Substitutions in a minibinder against the toxin RelE

The target was the addiction module toxin RelE from the Parcubacteria group, or possibly one domain of it. The site combined a helical surface with an adjoining strand.

Target sequence: MSQEQKYTLVVPPEFEAILKKLKRKKPGILALLVKKIDKVVNSPILGKPLRNTLRNYRRVHIDPFVLIYEIHLMEVRLIDFDHHDKIYKKYKFN

Starting binder, 87 residues: MARERLSRAGQILVLLLKVFDVDEAEARARAAAEAAAAGEAELTPNEALTKYGPRYLYRRNPKFFRLLPEDDDEGVFRPLLEEEIRQ

Predicted complex (target, then binder):
């Protein structure tokens, strides 16, 4: 029933670098991203899944940007965040 | 003492510590000291960090916290917003 603390947030070093770049270049986007990360940790299934992967990758939008994260066990792992054009090239969407 | 998980608010705080290059061990030490000074030595380390860490982070990085969304219907950003109002 209670439900708030089901998932642990994992922020790999490569994602930390993305966040630090946002802090310097686009702090408004960083603020929106942090809020979205909070929502994702609270309810990881809110993102749309990526097909054709053995990993449970999901995506959410902060237009024109996309956050890619993985649900593994009880972890939400931050994978990538970039403009949708670059994300669509890196990951095969359906 | 049994080890406990960080709350969601605590996890977001730790994320922000990483983004702003704030040493988590130092932030935890400062939060523990603030808890002790307030007579709240019974707080666990994670509770102390979650309660007092936002003050420490705000003081080091006030410009960012003006950008946080005003709607905080889950309370995760409430301590940070309260510190901004006090300034």
């Amino acid at each position: 029933m209670s439900q708030e603390q089901k998932y642990t947030l994992v922020v790999p070093p490569e994602f930390e670098a993305i966040l630090k770049k946002l802090k310097r270049k686009k702090p408004g986007i960083l603020a929106l991203l942090v809020k979205k990360i909070d929502k994702v940790v609270n309810s990881p299934i809110l993102g749309k899944p990526l097909r054709n992967t053995l990993r449970n990758y999901r995506r959410v939008h902060i237009d024109p940007f996309v956050l890619i994260y993985e649900i593994h066990l009880m972890e939400v792992r931050l994978i990538d965040f970039d403009h949708h054009d670059k994300i669509y090239k890196k990951y095969k969407f359906n | 003492m049994a080890r406990e998980r960080l709350s969601r608010a605590g996890q977001i705080l730790v994320l922000l510590l990483k983004v702003f290059d704030v040493d988590e061990a130092e932030a935890r030490a400062r939060a523990a000291a603030e808890a002790a000074a307030a007579g709240e030595a019974e707080l666990t380390p994670n509770e102390a960090l979650t309660k007092y860490g936002p003050r420490y982070l705000y003081r080091r990085n006030p410009k960012f916290f003006r950008l946080l969304p005003e709607d905080d219907d889950e309370g995760v950003f409430r301590p940070l917003l309260e510190e901004e109002i006090r300034q």

Target residues V11, L19, L30, A31, V34 and I37 formed a hydrophobic patch, bordered by the charged E16, K20, K23, K35 and D38. The binder met this surface with helix 1, helix 4 and nearby loops. All structures and effects on binding described here were computed, and none was measured. Each mutant was compared with the baseline, the best design up to that point. Residues belong to the binder unless marked as the target's.

1. Once I12S/K18Y was in the sequence, predicted affinity was far lower. In helix 1, I12 had rested against target I37 and D38, and K18 had formed a salt bridge with target E16. The mutant could not be placed reliably on the target. Loss of either the hydrophobic bulk or the charge pair could have been responsible, and the starting design remained the baseline.

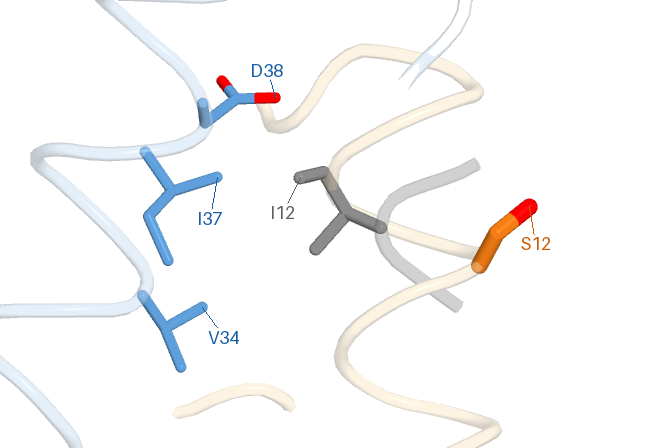
I12S near target V34, I37 and D38, with the old side chain in gray, the new one in orange and target residues in blue. Each close-up shows one of several predicted models, with close polar atoms joined by dashes; only those that persist from model to model count as bonds in the text.

2. With R5L/D71Q in place, modelled binding was about the same as for the baseline. Loop residue R5 had only grazed target Q5 and T8, while D71 had paired with target K35. Neither replacement held a contact, and P69 and F77 also lost their packing around target V34 and K35. These loop contacts therefore seemed to contribute little. Neither substitution was kept.

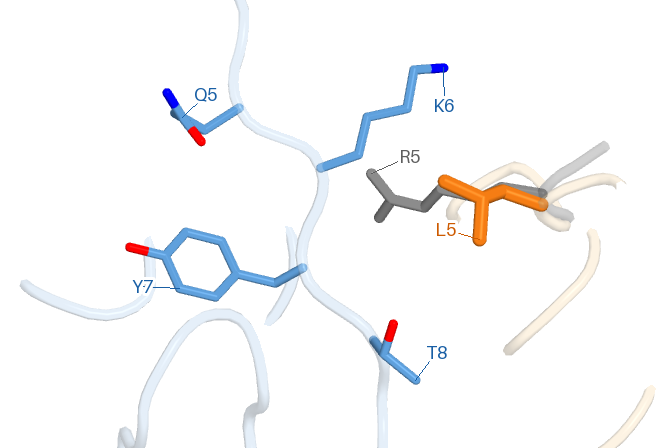
R5L beside target Q5, K6, Y7 and T8.

3. For R8M/L15E/F77V, affinity was predicted to fall sharply, and the mutant was dropped. R8 had lain against target D38, V41 and N42, forming a salt bridge with the aspartate. L15 had nestled among target V11, L19 and I37, and F77 against target V34 and K35. No dependable binding geometry emerged. A carboxylate in the hydrophobic patch was a plausible cause, but its effect could not be separated from the other two changes.

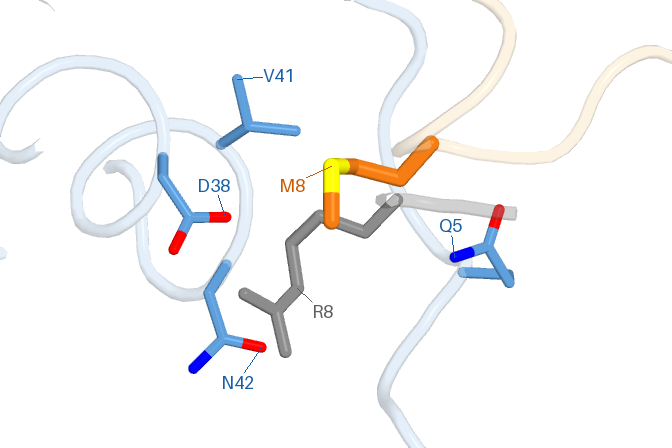
R8M, superimposed on the earlier design's pose, with target Q5, D38, V41 and N42.

4. Binding after P54F/V76R was predicted to be stronger. Position 54, in helix 3, made no lasting target contact with either side chain, and R76 gave up the loop valine's contact with target D38. Elsewhere, Q11 gained packing against target T8 and L9, while F77 lost target V34. The contacts at the substituted positions did not explain the gain, which may have been indirect. This mutant became the baseline.

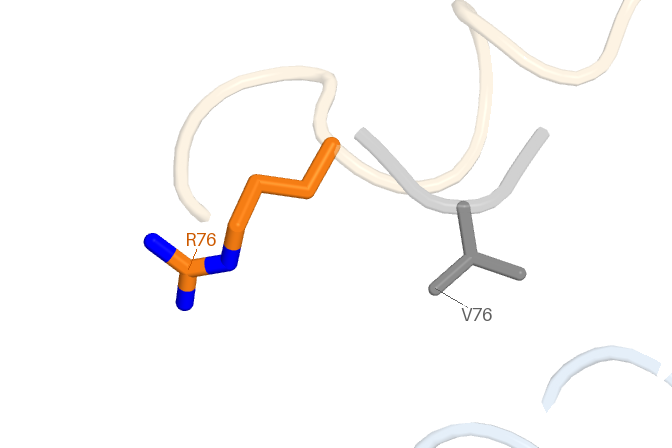
V76R, with the old binder superimposed on the new pose and no target residue near enough to be drawn.

5. Our calculations indicated that V19Y/F20Y strongly disfavored complex formation. At the end of helix 1, V19 had touched target L19 and K23, and F20 had leaned on the same lysine. The double tyrosine mutant had no well-defined position on the target. Crowding at position 19, or hydroxyl groups with no partners, may have spoiled the fit. The baseline stood.

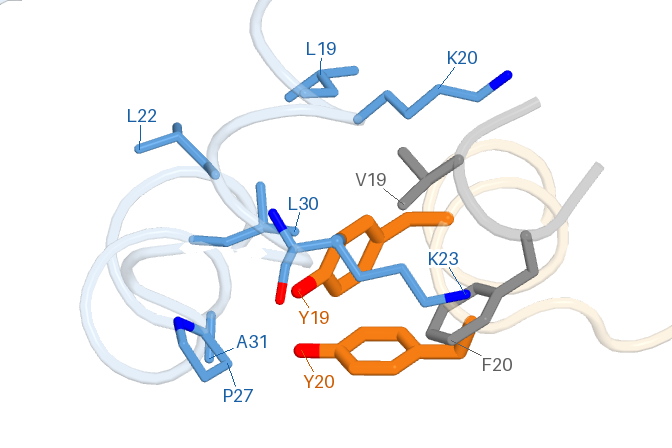
V19Y/F20Y among target residues including L19, K20, K23 and L30.

6. Versus the baseline, L68M/P69I/F77H was predicted to bind better. In helix 4, L68 had contacted only target A31, whereas M68 also reached target V34. I69 lost the proline's contact with target K35, H77 only brushed target D38 where F77 had packed, and L67 left target P27. Wider hydrophobic coverage or a backbone freed of proline might have helped, although no single substitution could be credited. All three were carried forward.

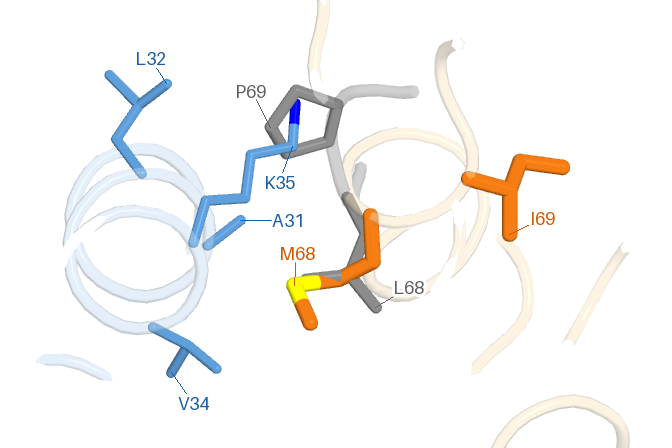
L68M/P69I facing target A31, L32, V34 and K35.

7. Once R5I/R8N/L16E was introduced, computed affinity was much lower. I5 packed against target K6. N8 kept the contacts with target V41 and N42, including the hydrogen bond, but lost the salt bridge to target D38. E16 still lay against target V34, now setting a charge on a nonpolar surface. Either of the last two changes could have been costly, despite new contacts elsewhere with target K23 and P27. The mutant was discarded.

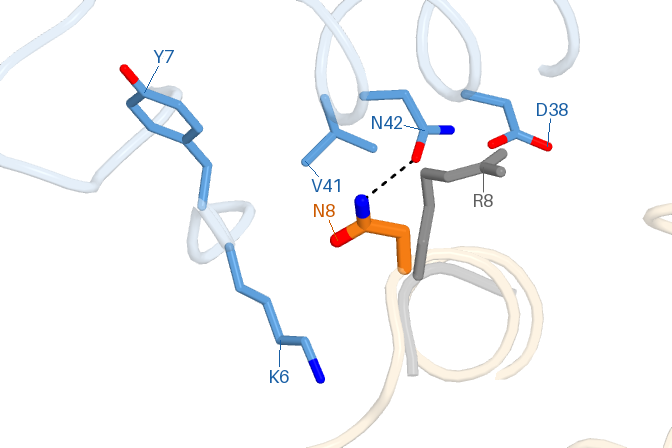
R8N with target K6, Y7, D38, V41 and N42.

8. With L15M/M68L in place, predicted binding roughly matched the baseline, which was retained. M15 preserved the contacts with target V11, L19 and I37 and added target V34. L68 reached target A31 and V34 just as methionine had, suggesting that the two similarly sized hydrophobic residues were interchangeable at both positions.

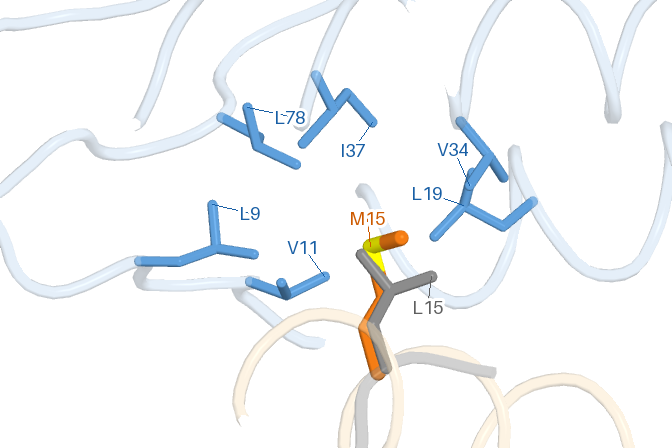
L15M amid target L9, V11, L19, V34, I37 and L78.

9. In the case of V19I/H77F/L80Y, affinity was expected to stay about level. I19 extended the valine's reach to target L30, F77 settled against target K35, and Y80 lost the loop leucine's contact with target D38. Other contacts shifted both ways, with L15 gaining target L9 but losing target L19. Gains and losses may have cancelled, and nothing was carried forward.

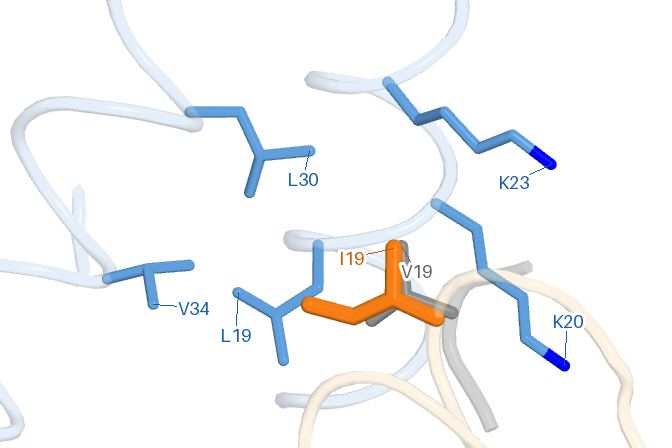
V19I with target L19, K20, K23, L30 and V34.

10. Modelled binding after R8Y/F20D/F64I was far weaker. Y8 formed hydrogen bonds with target Q5 and K6 but lacked the salt bridge to target D38. D20 traded packing against target K23 for a salt bridge with it. In helix 4, I64 scarcely reached target L30, whereas F64 had covered target L30 and A31. The new polar contacts apparently could not make up for losing the arginine and both phenylalanines together, and the mutant was rejected.

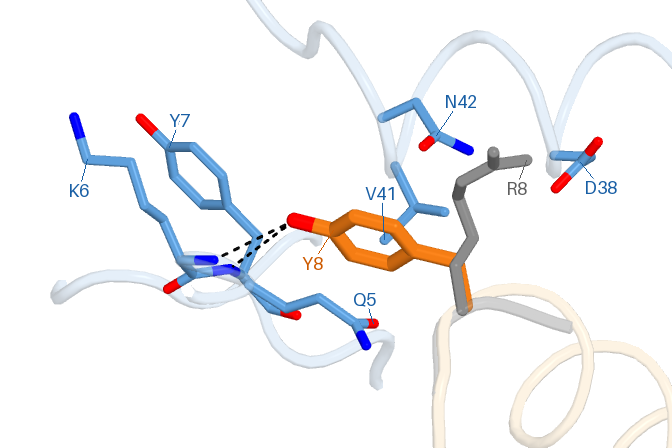
R8Y with target Q5, K6, Y7, D38, V41 and N42.

11. Our calculations indicated that N61H/H77F was roughly neutral toward complex formation. Loop position 61 had no stable target contact before or after. F77 packed against target K35 and D38, R76 gained a salt bridge to target D38, and V19 gained a backbone hydrogen bond with target K23. The added contacts did not translate into a better outcome, so the baseline stayed.

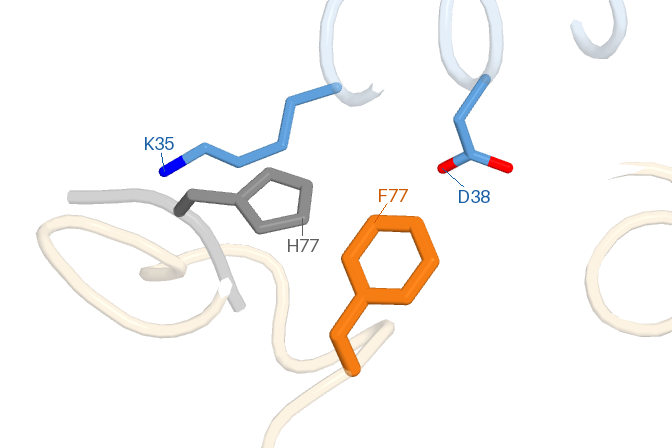
H77F near target K35 and D38, with the old binder superimposed on the new pose.

12. Versus the baseline, R5Y/L15M was predicted to bind about equally well and was not adopted. Y5 skimmed target Q5 as arginine had. M15 again added target V34 to its neighbors, supporting the inference that leucine already filled this space adequately.

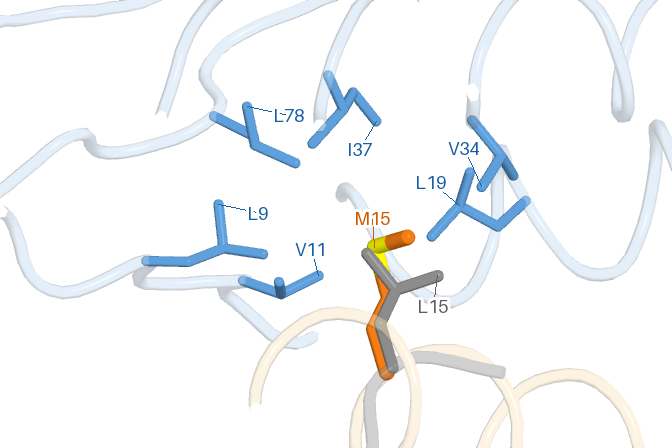
L15M facing target residues including V11, L19, V34 and I37.

13. Once V19I/D71G/H77F was in the sequence, predicted affinity was essentially unchanged. I19 again reached target L30, the previously unengaged position 71 lightly touched target K35, and F77 lay against target K35 and D38. As in mutant 9, L15 exchanged target L19 for target L9, and R8 lost target V41. An extra methyl group at position 19 appeared tolerable without being useful. The baseline was kept.

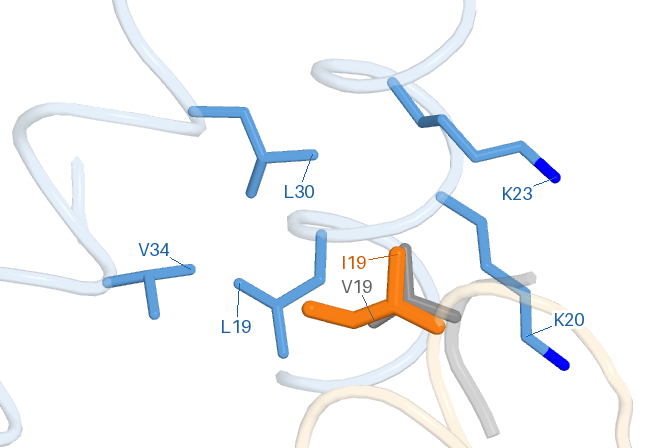
V19I beside target residues including L19, K23 and L30.

14. With E42N/M68L in place, computed binding was close to that of the baseline, which remained. Loop position 42 held no target contact in either form, and L68 maintained the packing against target A31 and V34. This was the cleanest sign that methionine was not needed to preserve the gain of mutant 6.

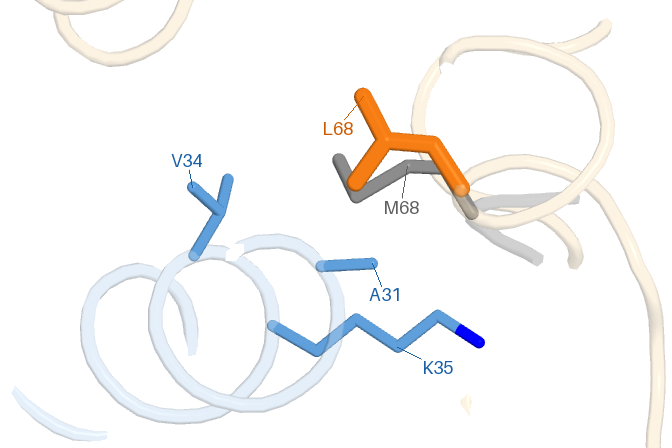
M68L next to target A31, V34 and K35.

15. For M68L/D71L, affinity was expected to stay put. L68 kept target A31 and V34 and added target K35, L71 found target L32, and both made backbone hydrogen bonds with target K35. Meanwhile L16 lost target V34, which may have offset the additions. Neither substitution was retained.

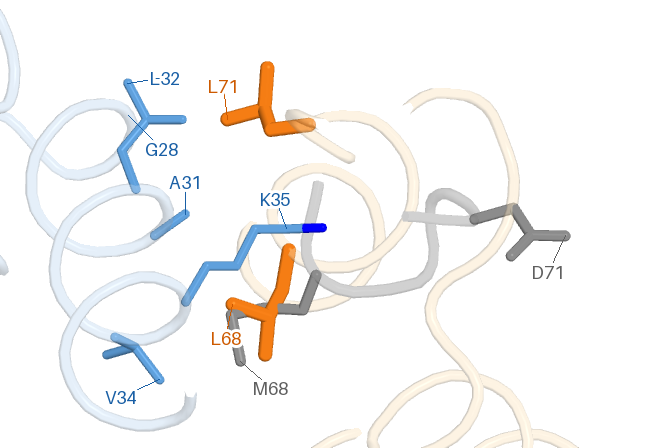
M68L/D71L along target G28, A31, L32, V34 and K35.

16. Predicted binding after L49F/R76V was about the same. Position 49, in helix 3, did not engage the target with either side chain, and V76 made only glancing contact with target D38 where R76 had made no steady one. The arginine from mutant 4 thus seemed dispensable, although P54F was never tested alone. The baseline was unchanged.

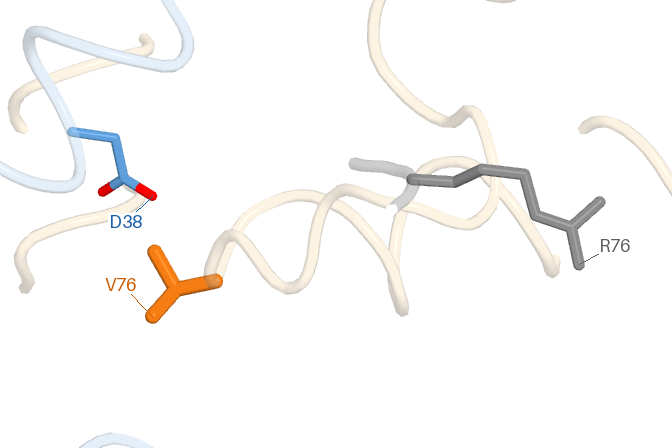
R76V near target D38, with the old binder superimposed on the new pose.

The best design was mutant 6, carrying P54F/L68M/P69I/V76R/F77H relative to the start. It was predicted to bind far better than the starting design, and its interface was modelled with confidence.

Final binder sequence: MARERLSRAGQILVLLLKVFDVDEAEARARAAAEAAAAGEAELTPNEALTKYGFRYLYRRNPKFFRLMIEDDDEGRHRPLLEEEIRQ

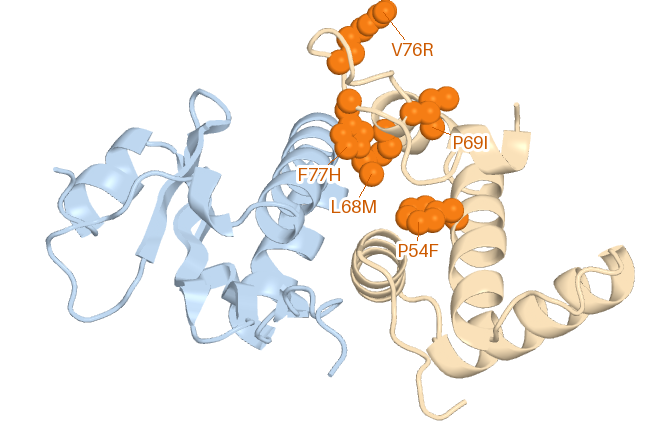
The whole final complex, with the target in pale blue, the binder in pale orange and side chains that differ from the start as orange spheres.

Overall, the predictions favored a hydrophobic face on helix 1, with I12, leucine or methionine at 15, L16, valine or isoleucine at 19, and F20. On helix 4, F64 and leucine or methionine at 68 covered target L30, A31 and V34. Polar contacts framed this core: R8 with target D38 and N42, Q11 with the backbone of target Y7 and L9, D21 with target K20, and D72 with target K39.

The predictions disfavored mutants that replaced R8, put serine or acidic residues on the hydrophobic face, or placed tyrosines at 19 and 20, although each such change came with others. Both predicted gains arose outside helix 1, and extra contacts alone often brought no benefit. The favored course was to preserve the chemistry of helix 1 and vary the helices and loops around it.